User: The target is a cyclase from Labedella.

Target sequence: MTVRLHLETVLPVPPGVAFDLARDLDAHLASMRSSGERIVAGRTGGLIGAGEFVAWRARHLGLPFTLMSRITAFEEGEMFVDEEIAGPFRSLRHEHRFSGHPDGCLMTDHIVFQAPFGPMGRVAERFVLERYMRELIEERNRHLVGAARESRSFLSGTSAQP

Starting minibinder: DDAIDALLREYRALQDRVIALLESGDPDAQREIDELADRAYEVYVRAVAPNSREVLREYRRLFPADLDDPDDALAFWEEYFAQ

In silico complex, binder last:
């Protein structure tokens, strides 16, 4: 069964800044410190780029797992895609897009994943996993909004120079 | 459960093999990576299938407002996995 999520978030920074915030592994780790998520292999910090991989180890819904993903598409300042190499899903693809917005940047998340459950599990799987995944991405996006505000505030407070 | 613990240990071992192959950068390793990833996935599914009640318990803890809905699909899932 395939689950599809679409989320839209306005970040108060230009698209190029939002693009770098979204692929910043250090920012992600900071937002997930209380959940115990950590990198165990691949790129361990900084701005993940084309063809690089990261292995995340975490506990979600009471279950331990490792998710290994790679950046499989990358258009500087415009979009990137990470896809599961190995992990708790049969497949997982996350597309991130960045475009102009009057208040900064419109960031979109398009997530498609597949996990196996029994016949009745399609309804329960869609409800539970979709709800949980949506909350994880919304939390990550709230953190990115906060990071974007700090970046804008720093520039305004120290130098408003071009 | 000893059987679930053994499956989770096998899952970790398979994933460690995938990581090692990814870090080696060997261009000929992709077929083996895909095979190991498929095996790790199947082992993981077997390990977590008996833990459906624990998953639902954690969901209830994280999203208590969702469970006050009389049409809550989560109550339906609990009944399904009880069979």
């Amino acid at each position: 069964m395939t689950v599809r999520l679409h989320l839209e978030t306005v970040l108060p920074v230009p698209p190029g800044v939002a693009f770098d915030l979204a692929r910043d592994l250090d920012a992600h780790l900071a937002s997930m410190r209380s959940s115990g998520e950590r990198i165990v292999a691949g790129r361990t910090g900084g701005l993940i780029g084309a063809g690089e991989f990261v292995a995340w180890r975490a506990r979600h819904l009471g279950l331990p797992f490792t998710l290994m993903s790679r950046i499989t598409a990358f258009e500087e300042g415009e979009m990137f895609v990470d896809e599961e190499i190995a992990g708790p899903f049969r497949s997982l693809r996350h597309e991130h897009r960045f475009s102009g917005h009057p208040d900064g940047c419109l960031m979109t998340d398009h997530i498609v994943f597949q996990a196996p459950f029994g016949p009745m599990g399609r309804v329960a799987e869609r409800f539970v996993l979709e709800r949980y995944m949506r909350e994880l991405i919304e939390e990550r996006n709230r953190h990115l909004v906060g990071a974007a505000r700090e970046s804008r505030s720093f520039l305004s407070g120290t130098s408003a120079q071009p | 459960d000893d059987a679930i613990d053994a499956l989770l240990r096998e899952y970790r071992a398979l994933q460690d093999r995938v990581i090692a192959l990814l870090e080696s950068g060997d261009p000929d390793a992709q077929r083996e990576i895909d095979e190991l990833a498929d095996r790790a996935y199947e082992v993981y599914v077997r390990a977590v299938a008996p833990n459906s009640r624990e998953v639902l318990r954690e969901y209830r803890r994280l999203f208590p407002a969702d469970l006050d809905d009389p049409d809550d699909a989560l109550a339906f899932w609990e009944e399904y996995f009880a069979q």

Model: Every structure here is computed, and every gain, loss or tie is an estimate rather than a measurement.

User: The first mutant changes the binder's Val45 to Phe and Glu58 to Asp. They rest on the target's Pro116 and Leu61, respectively. Is predicted binding better, worse or the same?

Model: Worse. Phe45 adds the target's Phe117, but the shorter Asp58 loses Leu61, and binder Trp77 leaves target Ala124. Either change could be responsible.

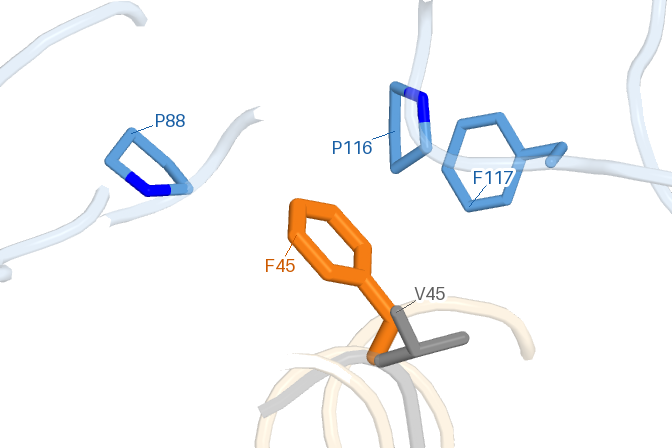
Val45 to Phe near Pro116 and Phe117, with the old side chain gray, the new one orange and target residues blue. Dashes in these pictures mark polar contacts in a single prediction; the text counts only contacts that most of the models share.

User: Tyr59 lies against the target's Phe127, Val128 and Arg131. Does Tyr59 to Ser damage predicted binding?

Model: It does. Serine only grazes the target's Leu61 and Val128, and is probably too small to replace the ring's packing.

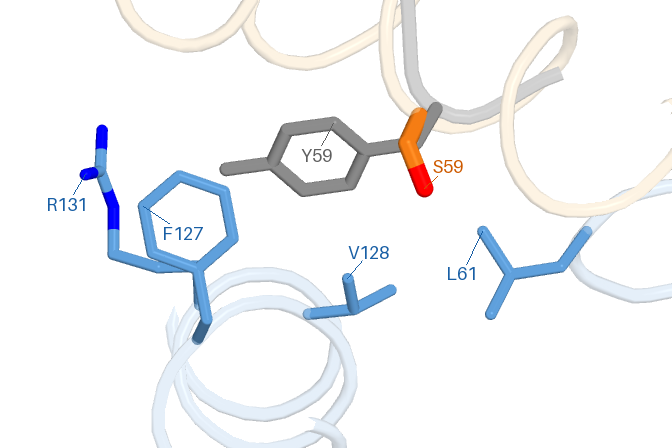
Tyr59 to Ser near target Phe127, Val128 and Arg131.

User: Tyr44 hydrogen-bonds to the target's Pro64 backbone and contacts Phe65 and Pro88, while Asp66 pairs with target Arg131. What affinity change is expected from Tyr44 to Phe with Asp66 to Leu?

Model: A decrease. Phe44 keeps the packing but lacks the bonding hydroxyl, and Leu66 cannot form a salt bridge. Binder Tyr11 also loses its hydrogen bond to target Thr66. These polar losses plausibly share the cost.

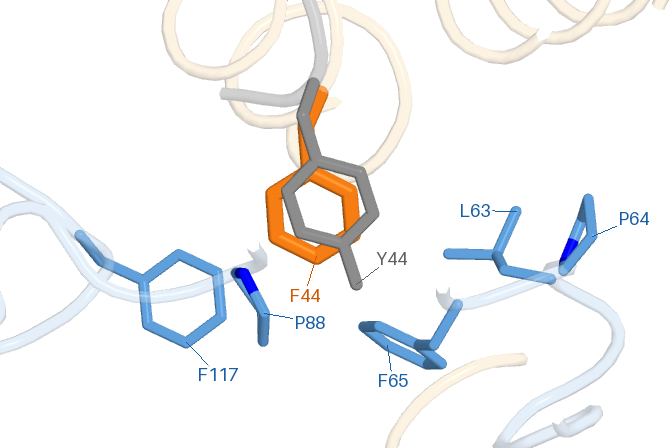
Tyr44 to Phe near target Pro64, Phe65 and Pro88.

User: Is Glu58 to Tyr alone, at the contact with target Leu61, a predicted help, hindrance or neither?

Model: A hindrance. Tyr58 finds no steady partner, and binder Val55 trades the target's Leu61 and Leu63 for Val128. The ring may unsettle the local packing.

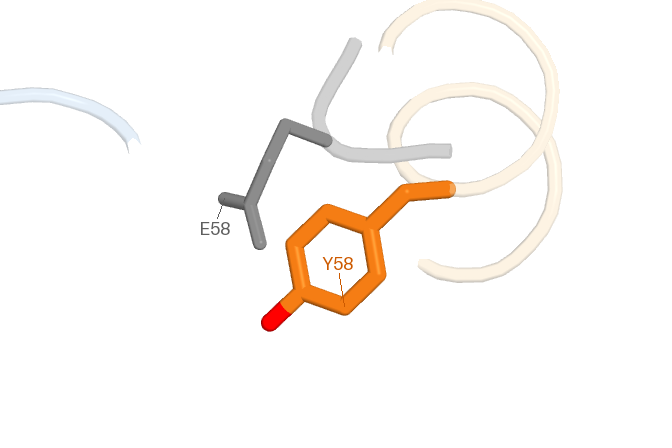
Glu58 to Tyr, with the old binder overlaid on the new pose.

User: Arg12 sits against the target's Arg57, and Asn51 against its Leu63. How does Arg12 to Asp with Asn51 to His compare in the predictions?

Model: It is better, and becomes the template. Asp12 takes over the salt bridge to Arg57 from binder Asp16, while His51 keeps the Leu63 contact. Replacing repulsion with attraction is the likely reason, though neither change is tested alone.

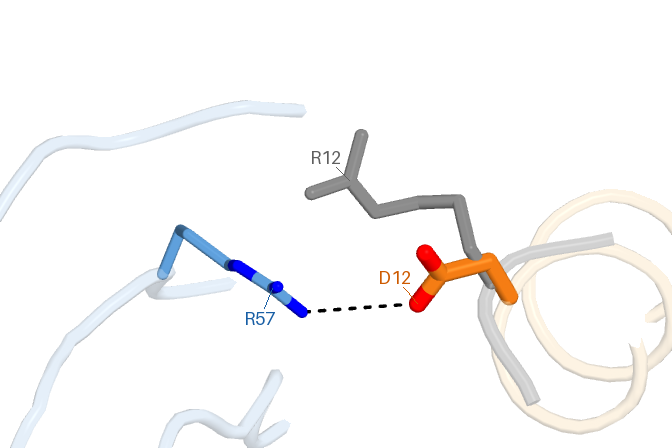
Arg12 to Asp beside target Arg57.

User: Leu74 and Tyr80, in the binder's third helix, have no steady target contact in this template. Does Leu74 to Ile with Tyr80 to Leu harm modelled binding?

Model: No, it holds about steady. Neither new side chain engages the target, so the template stays.

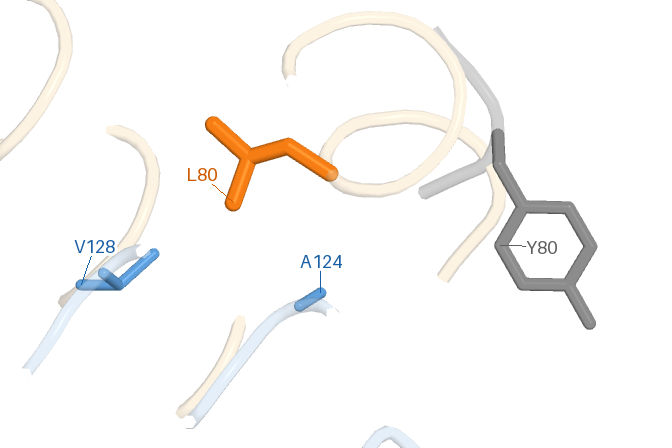
Tyr80 to Leu near target Ala124 and Val128, with the old binder overlaid on the new pose.

User: Ile4 and Arg60 also lack steady contacts. What should Ile4 to Val with Arg60 to Gln do to predicted affinity?

Model: Nothing to speak of. Both remain off the interface, which probably explains the tolerance.

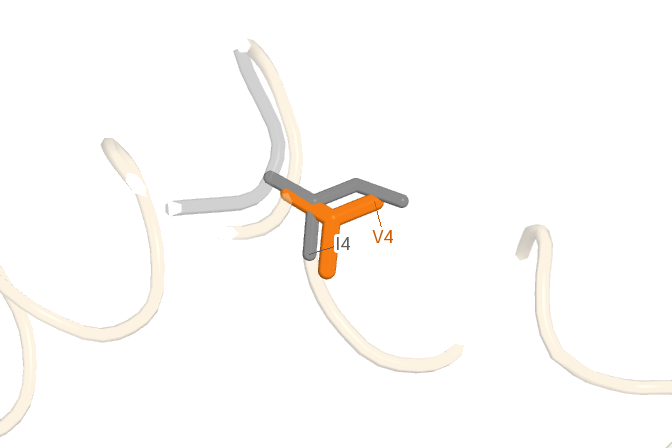
Ile4 to Val, with no target residue nearby.

User: Glu23 touches the target's Phe53, Tyr59 its Val128 and Arg131, and Phe63 its Arg131, Tyr132 and Glu135. What is the computed verdict on Glu23 to Pro, Tyr59 to Arg and Phe63 to Met?

Model: A large hindrance. No reliable pose emerges, so new contacts cannot be read. Proline may disrupt the first helix, and Arg59 may repel Arg131.

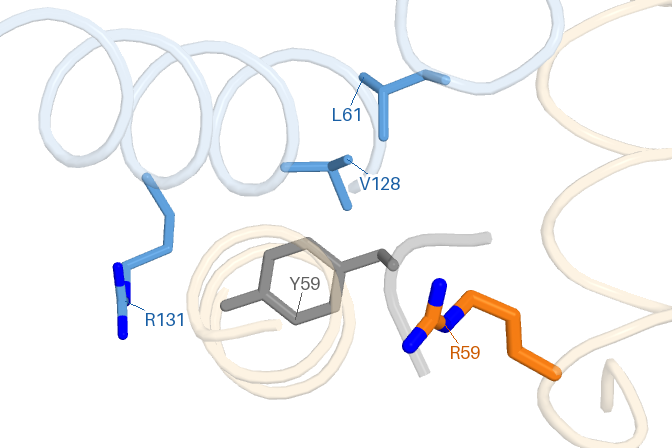
Tyr59 to Arg, overlaid on the earlier pose near target Leu61, Val128 and Arg131.

User: Pro50, in the second helix, has no steady target contact. Is Pro50 to Tyr predicted to be better, worse or the same?

Model: Better, and it joins the template. Tyr50 makes no steady contact either, but binder His51 gains a hydrogen bond to the target's Leu61 backbone, and Tyr44 reaches target Leu63. Removing proline may let the helix settle more favorably.

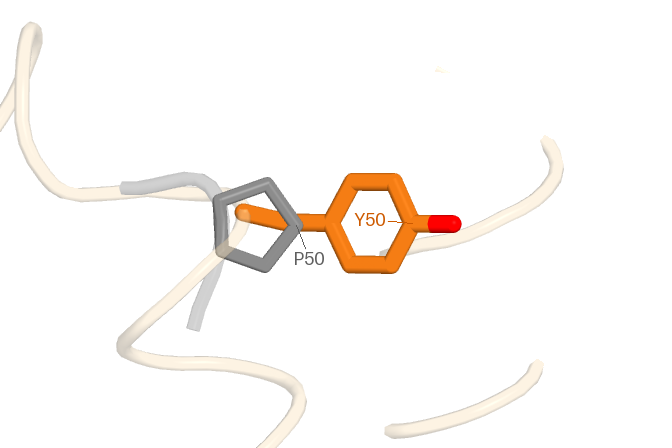
Pro50 to Tyr, with no target residue nearby.

User: Tyr41 contacts the target's Pro88, Phe89, Arg90 and Pro116 and hydrogen-bonds to its Ala115 backbone. Val48 touches target Leu63 and Pro116, and Phe76 skims target Met120. Do Tyr41 to Phe, Val48 to Gly and Phe76 to Tyr hurt predicted binding?

Model: They do. Phe41 keeps the packing without the hydrogen bond, Gly48 hardly reaches Leu63, and Tyr76 has no partner. His51 loses its hydrogen bond too. Glycine may also loosen the helix, but no change can be singled out.

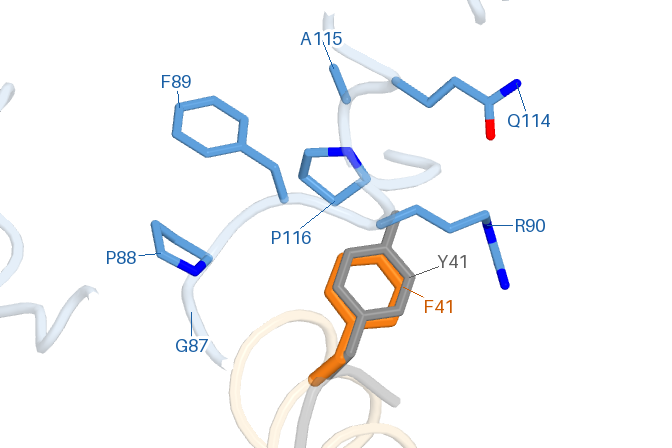
Tyr41 to Phe near target Pro88, Phe89, Arg90, Ala115 and Pro116.

User: Phe63, in a binder loop, leans on the target's Arg131, Tyr132 and Glu135. What is the expected affinity change for Phe63 to His?

Model: Hardly any, so the template stays. His63 gives up those contacts, and binder Asp66 loses its salt bridge to Arg131. This loop apparently contributes little.

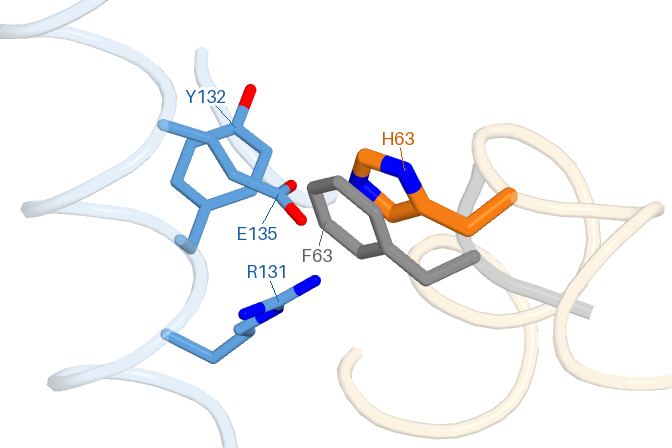
Phe63 to His near target Arg131, Tyr132 and Glu135.

User: Val18 rests on the target's Met68, while Leu74 has no steady partner. Are Val18 to Ile and Leu74 to Tyr a predicted help or hindrance?

Model: Neither, really, and they are not kept. Ile18 preserves the hydrophobic contact, and Tyr74 adds none.

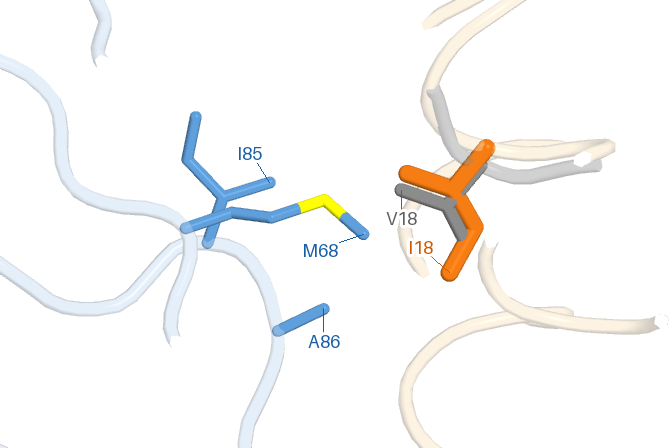
Val18 to Ile near target Met68, Ile85 and Ala86.

User: Where does Tyr41 to Arg rank in the predictions, replacing the ring that sits among the target's Pro88, Phe89, Arg90 and Pro116?

Model: Below the template. Arg41 keeps those neighbors and bonds to the target's Phe89 backbone instead of Ala115, while binder His51 loses its hydrogen bond. A flexible, positive side chain probably suits the prolines and Arg90 less than a ring does.

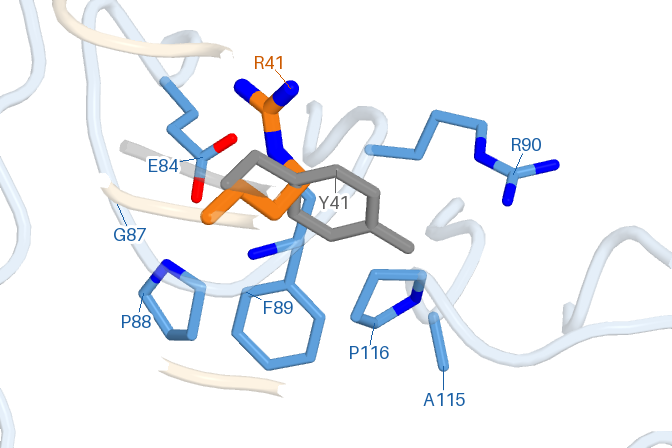
Tyr41 to Arg near target Pro88, Phe89, Arg90 and Pro116.

User: Leu8 touches the target's Pro64, Glu42 pairs with its Arg90, and Glu58 brushes its Leu61. Do Leu8 to Tyr, Glu42 to Leu and Glu58 to Arg damage modelled binding?

Model: Yes, severely. Tyr8 stays on Pro64, but the other two lose contact and the pose shifts. Target Arg57 switches from binder Asp12 to Asp16. Losing the Arg90 salt bridge may contribute.

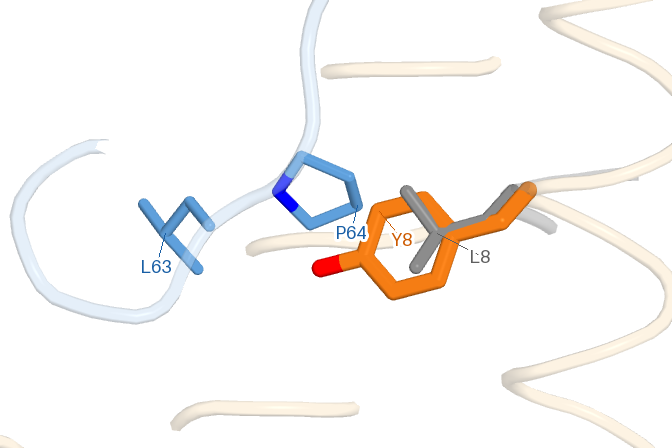
Leu8 to Tyr near target Leu63 and Pro64.

User: Leu22 contacts the target's Phe53 and Ile85, Val55 its Leu61, and Glu58 just grazes Leu61. What is expected of affinity with Leu22 to Phe, Val55 to Phe and Glu58 to Met?

Model: A large decrease. Phe22 adds the target's Met68 and Arg70, but binder Gln15 loses Met68, perhaps through crowding. Phe55 and Met58 make no steady contact, so the extra bulk may simply fit poorly.

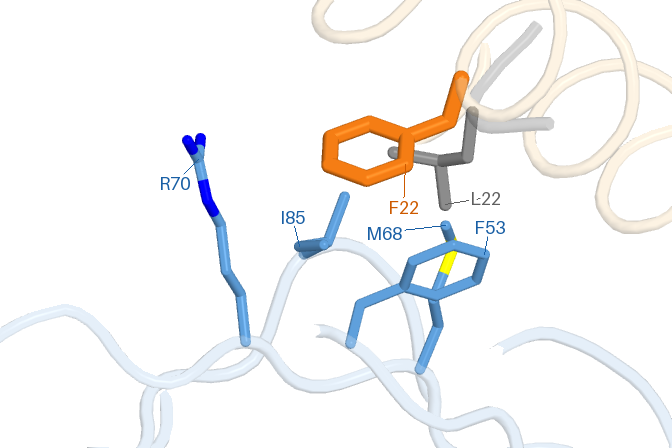
Leu22 to Phe near target Phe53, Met68, Arg70 and Ile85.

User: Ala3, Leu74 and Glu79 have no steady target contacts. What is the computed verdict on Ala3 to Val, Leu74 to Ile and Glu79 to Trp?

Model: A help, giving a new template. Of the three, only Ile74 touches the target, at Ala124. Binder Glu78 reaches target Val128, and binder Leu67's backbone bonds to target Arg122, while Val55 and Tyr59 lose contacts. The third helix seems to reseat. Ile74 brought no gain in its earlier pairing, so it cannot take sole credit.

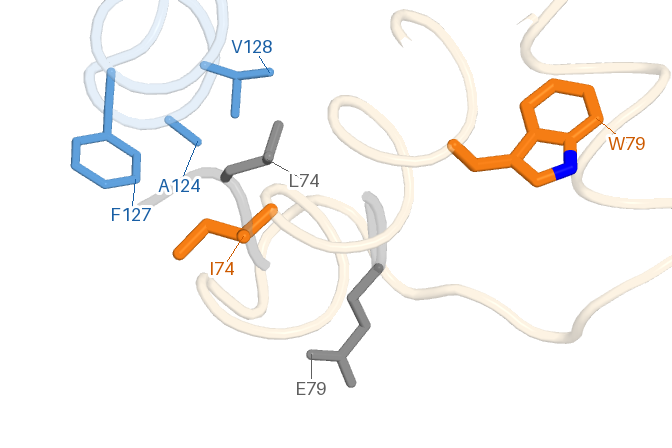
Leu74 to Ile and Glu79 to Trp near target Ala124, Phe127 and Val128.

User: Neither Ala20 nor Val55 now holds a target contact. Is Ala20 to Glu with Val55 to Ser predicted to be better, worse or the same?

Model: About the same, so the template stays. Both remain unengaged, and gains and losses elsewhere seem to cancel.

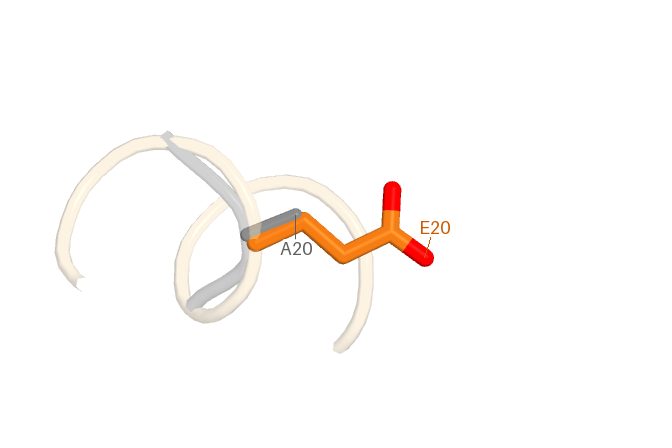
Ala20 to Glu, with no target residue nearby.

User: Which design is best overall, and what does this target want?

Model: The best carries Ala3 to Val, Arg12 to Asp, Pro50 to Tyr, Asn51 to His, Leu74 to Ile and Glu79 to Trp. It is predicted to bind far better than the start, with a confidently modelled interface.

Final sequence: DDVIDALLREYDALQDRVIALLESGDPDAQREIDELADRAYEVYVRAVAYHSREVLREYRRLFPADLDDPDDAIAFWEWYFAQ

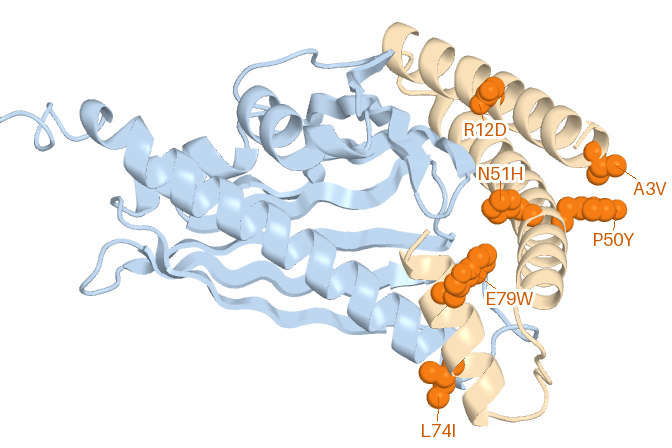
The final complex, with the target pale blue, the binder pale orange and changed side chains as orange spheres.

The predictions favor an acidic residue at binder position 12, facing target Arg57. Binder Tyr11 and Gln15 bond to the target's Thr66 backbone, while aliphatic residues at 18, 19 and 22 cover its Met68, Phe53 and Ile85.

In the second helix, they favor tyrosines at 41 and 44 around target Pro88, valines at 45 and 48 against its Pro116 and Leu63, and His51 bonding to its Leu61 backbone. In the third, binder Ile74, Trp77 and Phe81 cover the target helix around Val128, and Glu78 pairs with its Arg131.

They argue against positive charge facing the target's arginines, proline at binder position 50, and shrinking Tyr59 while it packs against the target. Every mutant replacing Glu58 also fares worse, though only tyrosine is tried alone.